User: Which surface of the head-to-tail stopper does this nanobody cover?

Target: MAKRGVVTDYAGNELHPGDLVAYSARQGNRVRMADAVVLEATAKQAQVEGVGAVLVPVLKVQPTGVESGFVKRKTAAAQWITTEHVRLVTPGFVDVTPENPEVVG

Starting nanobody: QVQLQESGGGLVQPGGSLRLSCAASGFTFRNHLMNWVRQAPGEGREWVSSITQDGGTTYYADSVKGRFTIARDNVKNTLYLLMDSLKSDDTAVYYCARIDSDGSSIDNLKFSWGQGTQVTVSS

A model of the two together, with the target as the first chain:
């Protein structure tokens, strides 16, 4: 199936596996900026309050452990995030595509 | 501020057609998957259709497949819904909607909505 979707950050930069991004991360009642490596960029069904299943653009990311704030947290597991509050930092930061790029997640 | 303004609704006979428009401002339109959602009188909201950022992929609820076409114009920041072969069941307020996320999680997502435009299909 030749399905094409382009996932971008809020500034219109295309996002691809292996890119380093910064994103907003909610931690209780606070919001922090965190770095993560993009593992997958796609659209997934998600539940939207009052409506049910809706298709939304998402990234699967692996946080690196670099984040804002004084109180550090352990590096989080890979997670799915929305793209509205994401910014590309370094294209091609790691190589996740050449051979059998299997997503561990 | 996210602003979404729908237009193009009206009264039509069964089998008729309408084209809805949604003018978007206050955000970078081309970066967002966009949606149409409808609400019939006395009922909950029902997702109708979605379109990806570049317009290359479209999705439809089963109830509208083959009759409705979603489209977008990223130069004019406008979302469209072309409705053909309208039925009385299509009577609803139609909303243009964008996912309103407060952070990174895909849990507990909400829409930002427009004011809606009324579509009435009267036999």
């Amino acid at each position: 199936m030749a399905k094409r979707g382009v996932v971008t950050d809020y500034a219109g930069n295309e996002l691809h596996p292996g890119d380093l991004v910064a994103y907003s991360a909610r931690q209780g009642n606070r919001v922090r900026m965190a770095d993560a490596v993009v593992l997958e960029a796609t659209a997934k069904q998600a539940q939207v309050e009052g409506v049910g299943a809706v298709l939304v653009p998402v990234l699967k990311v692996q946080p690196t452990g670099v984040e804002s704030g004084f109180v550090k947290r352990k590096t989080a597991a890979a997670q799915w995030i929305t793209t509205e509050h994401v910014r590309l930092v370094t294209p091609g930061f790691v190589d996740v595509t050449p051979e059998n790029p299997e997503v561990v997640g | 501020q996210v602003q979404l303004q729908e237009s193009g609704g009206g009264l039509v006979q069964p089998g008729g057609s309408l084209r809805l428009s949604c003018a978007a401002s206050g955000f970078t339109f081309r970066n967002h998957l966009m949606n149409w959602v409808r609400q019939a009188p006395g009922e909950g909201r029902e997702w109708v259709s979605s379109i990806t950022q570049d317009g290359g992929t479209t999705y439809y609820a089963d109830s509208v497949k083959g009759r409705f076409t979603i489209a977008r114009d990223n130069v004019k920041n406008t979302l469209y819904l072309l409705m053909d072969s309208l039925k009385s069941d299509d009577t609803a307020v139609y909303y243009c909607a964008r996912i309103d996320s407060d952070g990174s999680s895909i849990d507990n997502l909400k829409f930002s909505w427009g004011q809606g435009t009324q579509v009435t299909v009267s036999s």

Reply: It covers hydrophobic strands bearing the target's Val48, Val51, Val54, Leu55 and Val56, and a more polar patch around its Ser24, Arg26, Thr82, Glu84 and His85. Every structure and binding outcome here is computed rather than measured. Numbering is sequential along each chain, not by an antibody scheme.

User: The binder's Gly103, in CDR3, only grazes the target's Ser24 and His85. Is binding better with Gly103Thr?

Reply: Yes, it is predicted to be far better, and this mutant becomes the working design. Threonine rests against the target's Ser24, Arg26 and Val31. Filling that space apparently outweighs losses elsewhere, including the salt bridge from binder Asp102 to target Arg26.

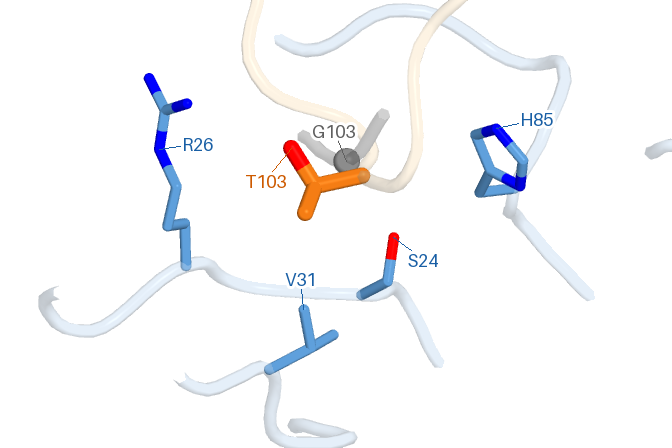
Gly103Thr, with the old residue in gray, the new in orange, and target Ser24, Arg26, Val31 and His85 in blue. Throughout, dashed lines are the polar contacts of just the one model drawn; only those that persist from model to model count as bonds in the text.

User: Binder Ser50 skims target Val54 and Leu55, while binder Ser104 hydrogen-bonds to target Ser24, Thr82 and His85. What would you expect from Ser50Asp+Ser104Gly?

Reply: Much weaker predicted binding. The aspartate makes little contact, and the glycine keeps only a backbone bond to target Thr82. Losing the serine's network at 104 is the likely cause, though the edits are not separated.

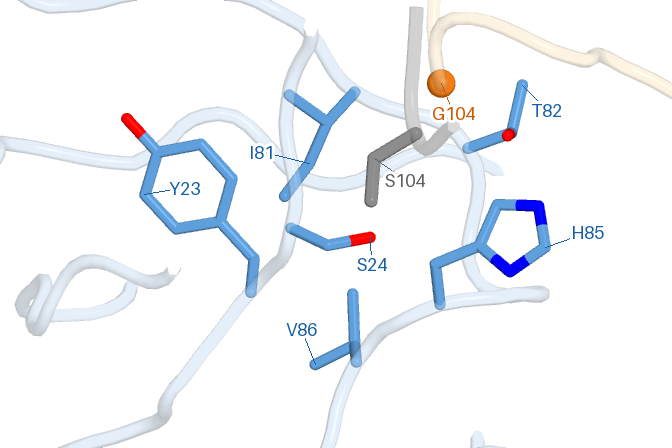
Ser104Gly with target Tyr23, Ser24, Ile81, Thr82 and His85.

User: Binder Thr103 lies against target Ser24, Arg26 and Val31, and binder Ser105 brushes target Ser24 and Thr82. Up, down or flat for Thr103Ser+Ser105Lys?

Reply: Down, in the prediction. Neither new side chain makes much contact. Serine lacks threonine's methyl group, which may loosen the fit, but the lysine could share the blame.

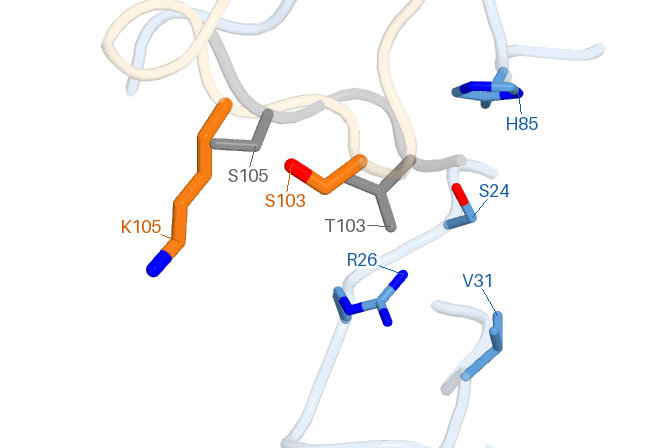
Thr103Ser+Ser105Lys with target Ser24, Arg26, Val31 and His85.

User: In CDR2, Thr52 just reaches target Pro57, and Tyr59 covers target Ala43 and Leu55. Is binding lower or higher after Thr52Leu+Tyr59Ile?

Reply: Lower, as modelled. The leucine only skims target Val6 and Pro57, while the isoleucine keeps Leu55 but loses Ala43. A broad aromatic ring may span this patch better.

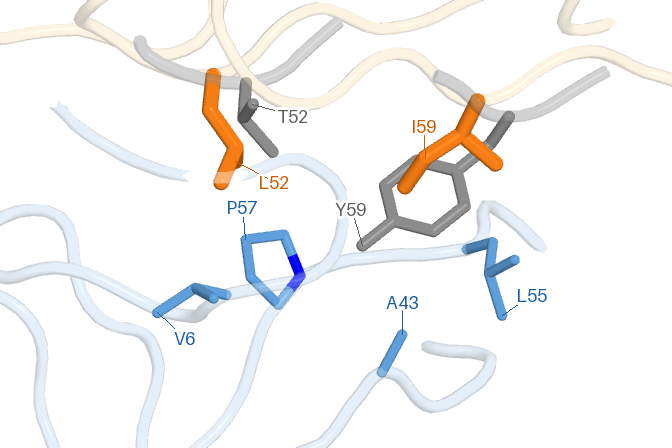
Thr52Leu+Tyr59Ile with target Val6, Ala43, Leu55 and Pro57.

User: How would binding shift with Ser105Arg, given that serine's light contact with target Ser24 and Thr82?

Reply: It is predicted to weaken. The arginine hardly engages target Arg26 and Thr82, and binder Thr103 loses target Ser24, although the binder's Asp102 salt bridge returns. A long, positive side chain near Arg26 may unsettle the loop.

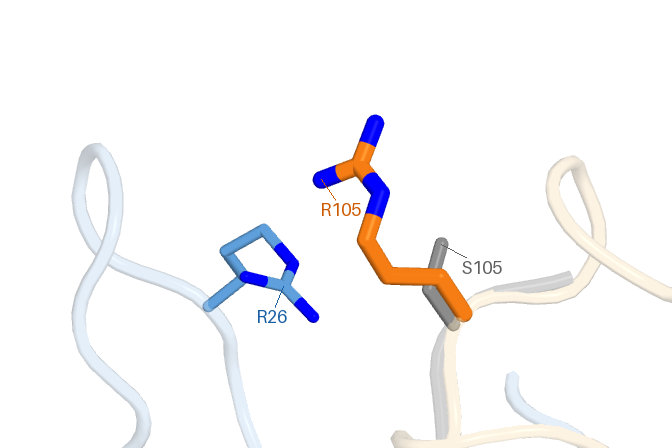
Ser105Arg with target Arg26.

User: Binder Asp107 has no consistent contact with the target. I'm deciding whether to order Asp107Glu. Is it better or worse than the working design?

Reply: Neither; computed binding is about the same. Glutamate keeps the charge and finds no partner either. The working design still carries only Gly103Thr.

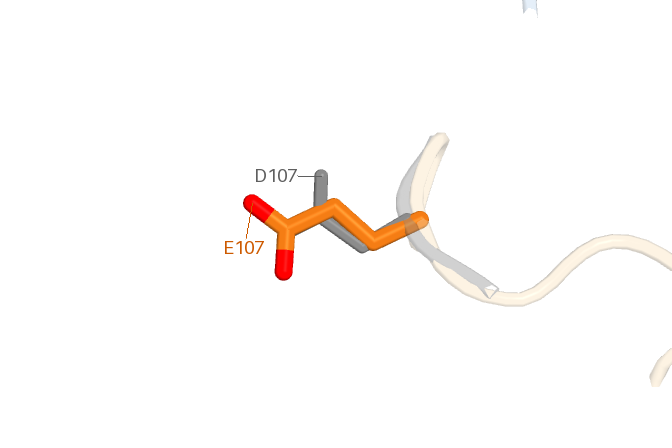
Asp107Glu, with no target residue near enough to draw.

User: Binder Ser50 is at the fringe of target Val54 and Leu55, and binder Tyr59 sits on target Ala43 and Leu55. Does Ser50Tyr+Tyr59Leu bind better?

Reply: No, it is predicted to bind worse. Both new residues meet target Leu55, but position 59 again loses Ala43. That fits a preference for the ring there, although added bulk at 50 could also hurt.

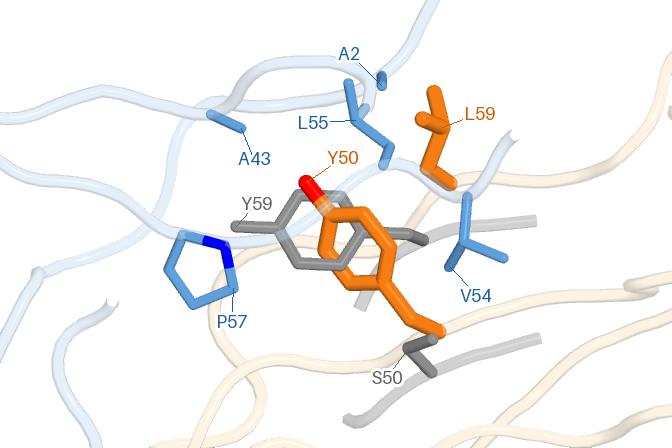
Ser50Tyr+Tyr59Leu with target Ala43, Val54, Leu55 and Pro57.

User: Binder Thr103 contacts target Ser24, Arg26 and Val31, and binder Ser104 makes its hydrogen bonds beside target Tyr23 and Ile81. What should Thr103Leu+Ser104Gln do, if anything?

Reply: It is expected to weaken binding greatly. The leucine retains only Arg26. The glutamine bonds to target Thr82 and His85 but gives up Tyr23, Ser24 and Ile81. The larger pair probably fits this tight site poorly.

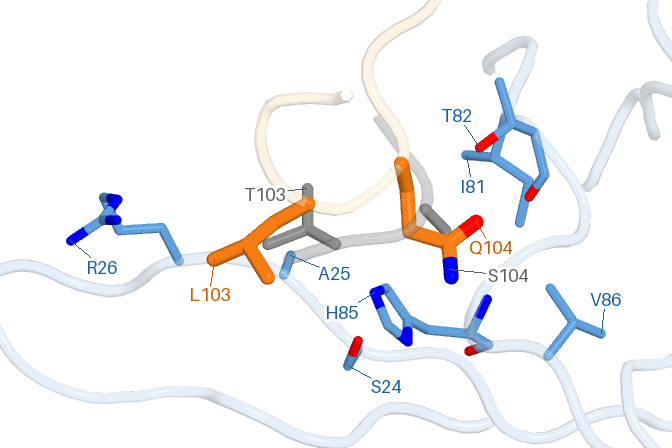
Thr103Leu+Ser104Gln with target Ser24, Arg26, Ile81, Thr82 and His85.

User: In CDR3, Ile99 scarcely reaches target Val56 and Glu84, while Phe111 lies on target Val48, Val51 and Val54. Up, down or flat for Ile99Phe+Phe111Met?

Reply: Up, by prediction, and this mutant becomes the working design. The new phenylalanine presses against Val56 and Glu84, while the methionine keeps Val48 and Val54 but loses Val51. The ring at 99 plausibly fills spare room, though neither edit is assessed alone.

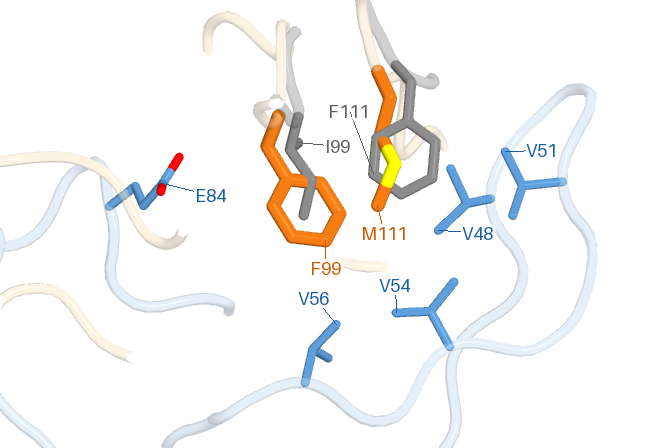
Ile99Phe+Phe111Met with target Val48, Val51, Val54, Val56 and Glu84.

User: Binder Ser104 still bonds to target Ser24, Thr82 and His85. Is binding lower or higher after Ser104Gln alone?

Reply: Far lower, as computed. Glutamine stays in contact with target Tyr23, Ile81 and Thr82 but loses the bonds to Ser24 and His85. Contacts also change in CDR1 and CDR2, suggesting that its length shifts the whole binder.

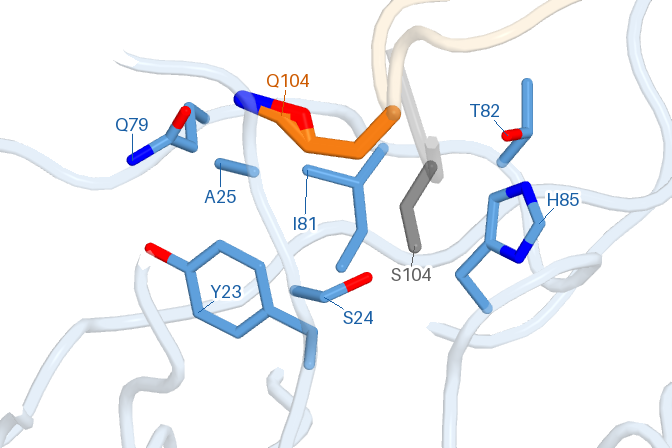
Ser104Gln with target Tyr23, Ser24, Ile81, Thr82 and His85.

User: In CDR1, His32 grazes target Glu84, while Leu33 touches target Pro57 and bonds to Glu84 through its backbone. How would binding shift with His32Arg+Leu33Tyr?

Reply: It is predicted to strengthen, so both edits join the working design. The arginine forms a salt bridge with Glu84. The tyrosine keeps Pro57 and trades the Glu84 bond for one to the backbone of target Leu55. Either the charge pairing or the hydroxyl-bearing ring could explain the gain.

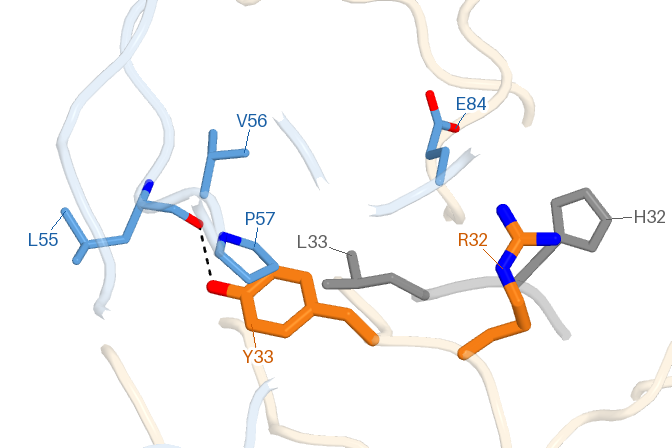
His32Arg+Leu33Tyr with target Leu55, Val56, Pro57 and Glu84.

User: Binder Asp102 now has a salt bridge to target Arg26 and a backbone bond to target His85, and binder Ser105 brushes target Thr82. Would Asp102Ile+Ser105Gly be a better or worse mutant to order?

Reply: Worse; predicted binding drops. Isoleucine keeps the backbone bond but cannot pair with Arg26, and the glycine remains peripheral. The lost charge, a floppier loop or both may be responsible.

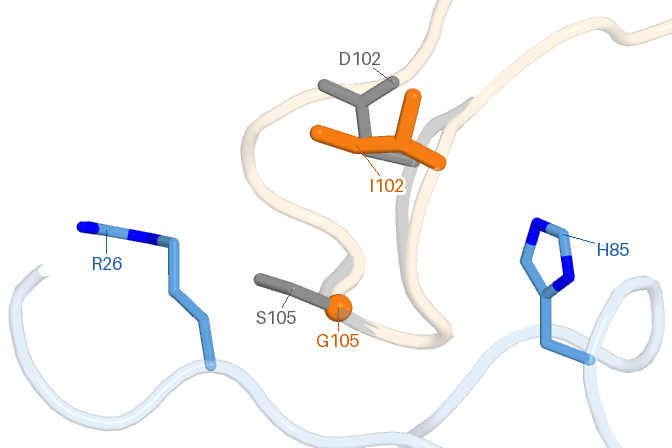
Asp102Ile+Ser105Gly with target Arg26 and His85.

User: Does the working design bind better with Thr103Gly, which replaces the threonine lying against target Ser24, Arg26 and Val31?

Reply: No, worse in the prediction. Glycine only skims target Ser24, Thr82 and His85, supporting the idea that this spot needs a side chain to fill it.

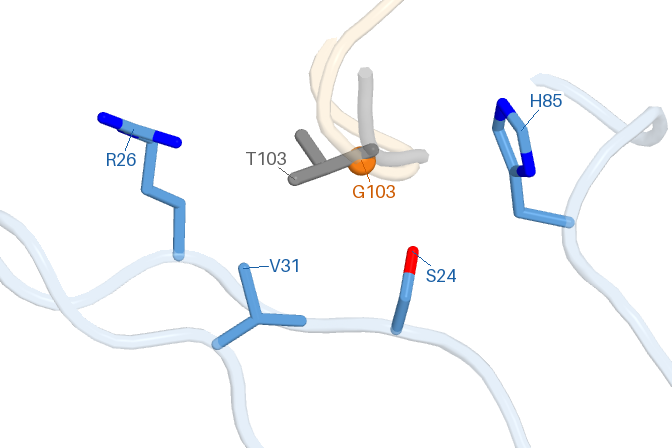
Thr103Gly with target Ser24, Arg26, Val31 and His85.

User: Binder Ser101 hydrogen-bonds to target Glu84 and His85. What would you expect from changing it along with that same threonine, in Ser101Lys+Thr103Asp?

Reply: Essentially no change in predicted binding, so the working design stays. The lysine keeps just the backbone bond to His85. The aspartate loses target Val31 but still meets Ser24 and forms a salt bridge with Arg26. Gains and losses may cancel.

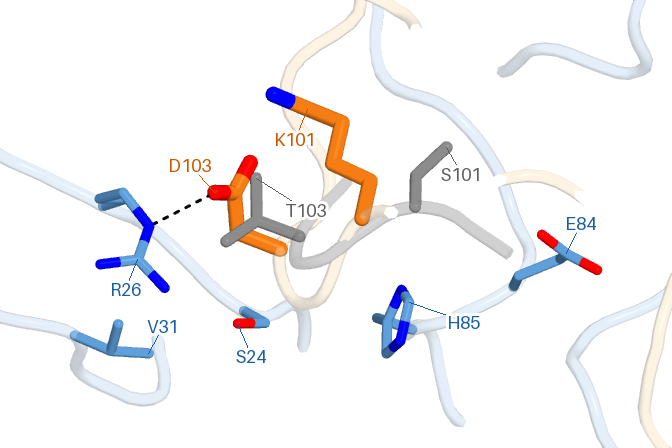
Ser101Lys+Thr103Asp with target Ser24, Arg26, Val31, Glu84 and His85.

User: Binder Lys110 leans on target Glu49. Up, down or flat for Lys110Leu?

Reply: Flat, as modelled, and the edit is not kept. Leucine also leans on Glu49, so this contact seems to need no positive charge.

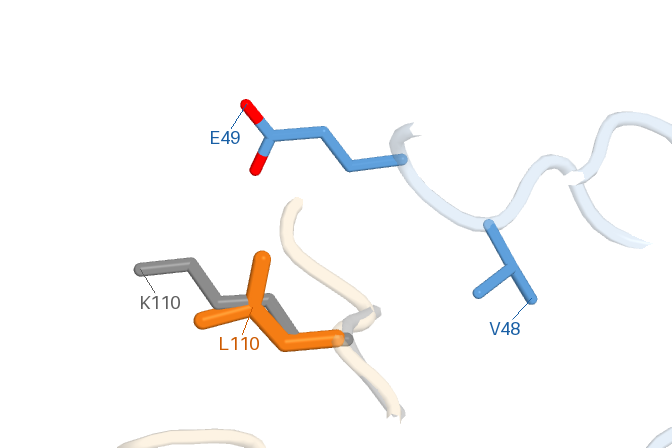
Lys110Leu with target Val48 and Glu49.

User: Binder Gln53 hydrogen-bonds to target Thr8, and binder Ser101 to target Glu84 and His85. Is binding lower or higher after Gln53Lys+Ser101Pro?

Reply: Lower, by prediction, even though the lysine adds bonds to the target backbone at Thr8 and Asp9. Proline keeps the His85 bond and touches Glu84, but has no amide hydrogen or hydroxyl to donate to it. Binder Asp100 loses its Glu84 bond too, and these losses may outweigh the additions.

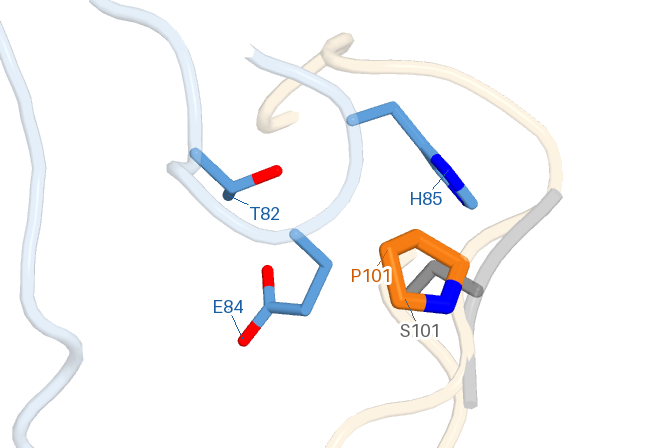
Ser101Pro with target Thr82, Glu84 and His85.

User: How would binding shift with Ser104Asn, at the serine bonded to target Ser24, Thr82 and His85?

Reply: It is not expected to shift, and serine stays. Asparagine bonds to the same residues, although binder Thr103 loses some contact. Being shorter than glutamine probably lets it preserve most of the network.

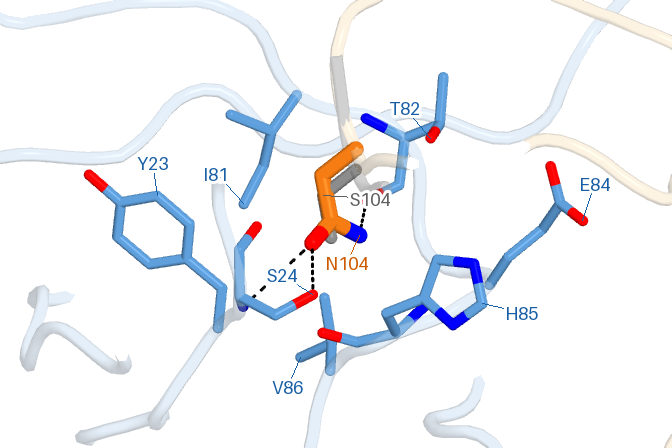
Ser104Asn with target Tyr23, Ser24, Ile81, Thr82 and His85.

User: Binder Asp100 bonds through its backbone to target Glu84, and binder Asn108 just reaches target Arg26. If I order Asp100Tyr+Asn108Met, is it better or worse than the working design?

Reply: Worse; computed binding falls. The tyrosine finds no lasting contact, the methionine stays marginal, and binder Ser101 loses its side-chain bond to Glu84. The loop may be reshaped, but the contacts do not show which edit is responsible.

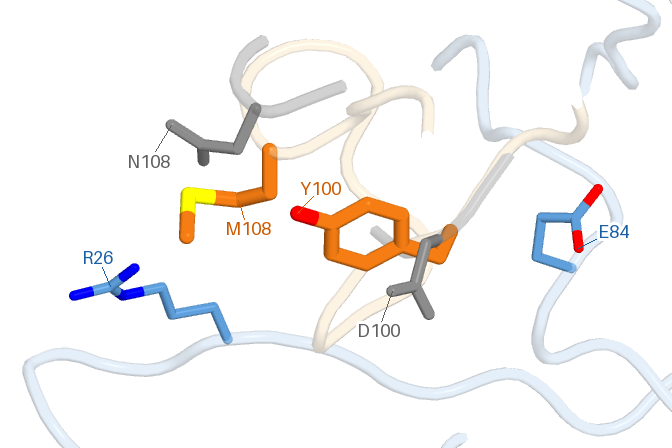
Asp100Tyr+Asn108Met with target Arg26 and Glu84.

User: Which design ranks highest overall, and what does this target want from a binder?

Reply: The design carrying His32Arg+Leu33Tyr+Ile99Phe+Gly103Thr+Phe111Met. It is predicted to bind far better than the start, and its interface is modelled with confidence.

Its sequence: QVQLQESGGGLVQPGGSLRLSCAASGFTFRNRYMNWVRQAPGEGREWVSSITQDGGTTYYADSVKGRFTIARDNVKNTLYLLMDSLKSDDTAVYYCARFDSDTSSIDNLKMSWGQGTQVTVSS

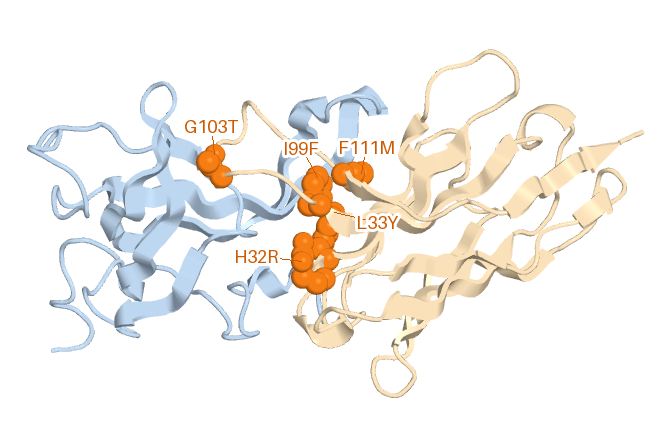
The final complex, with the target pale blue, the binder pale orange, and side chains that differ from the start as orange spheres.

The predictions favor a CDR3 fitted closely to the target's polar patch. Binder position 103 suits threonine, against target Ser24, Arg26 and Val31, with aspartate tolerated in a paired mutant. Position 104 needs a compact hydrogen-bonding side chain, serine or asparagine. Single edits support both conclusions.

Paired edits suggest, less firmly, keeping binder Arg32 opposite target Glu84 and binder Asp102 opposite target Arg26. They also favor aromatic rings at binder positions 33, 59 and 99 over the hydrophobic strands, where the binder's Trp47, Leu109, Met111 and Trp113 also rest. Positions 107 and 110 tolerate the replacements tried.

The predictions disfavor glycine at binder position 103, glutamine at 104 and arginine at 105, and, on paired evidence, glycine at 104 and proline at 101. Extra bulk appears to help where it fills space while leaving CDR3's hydrogen bonds to the target intact.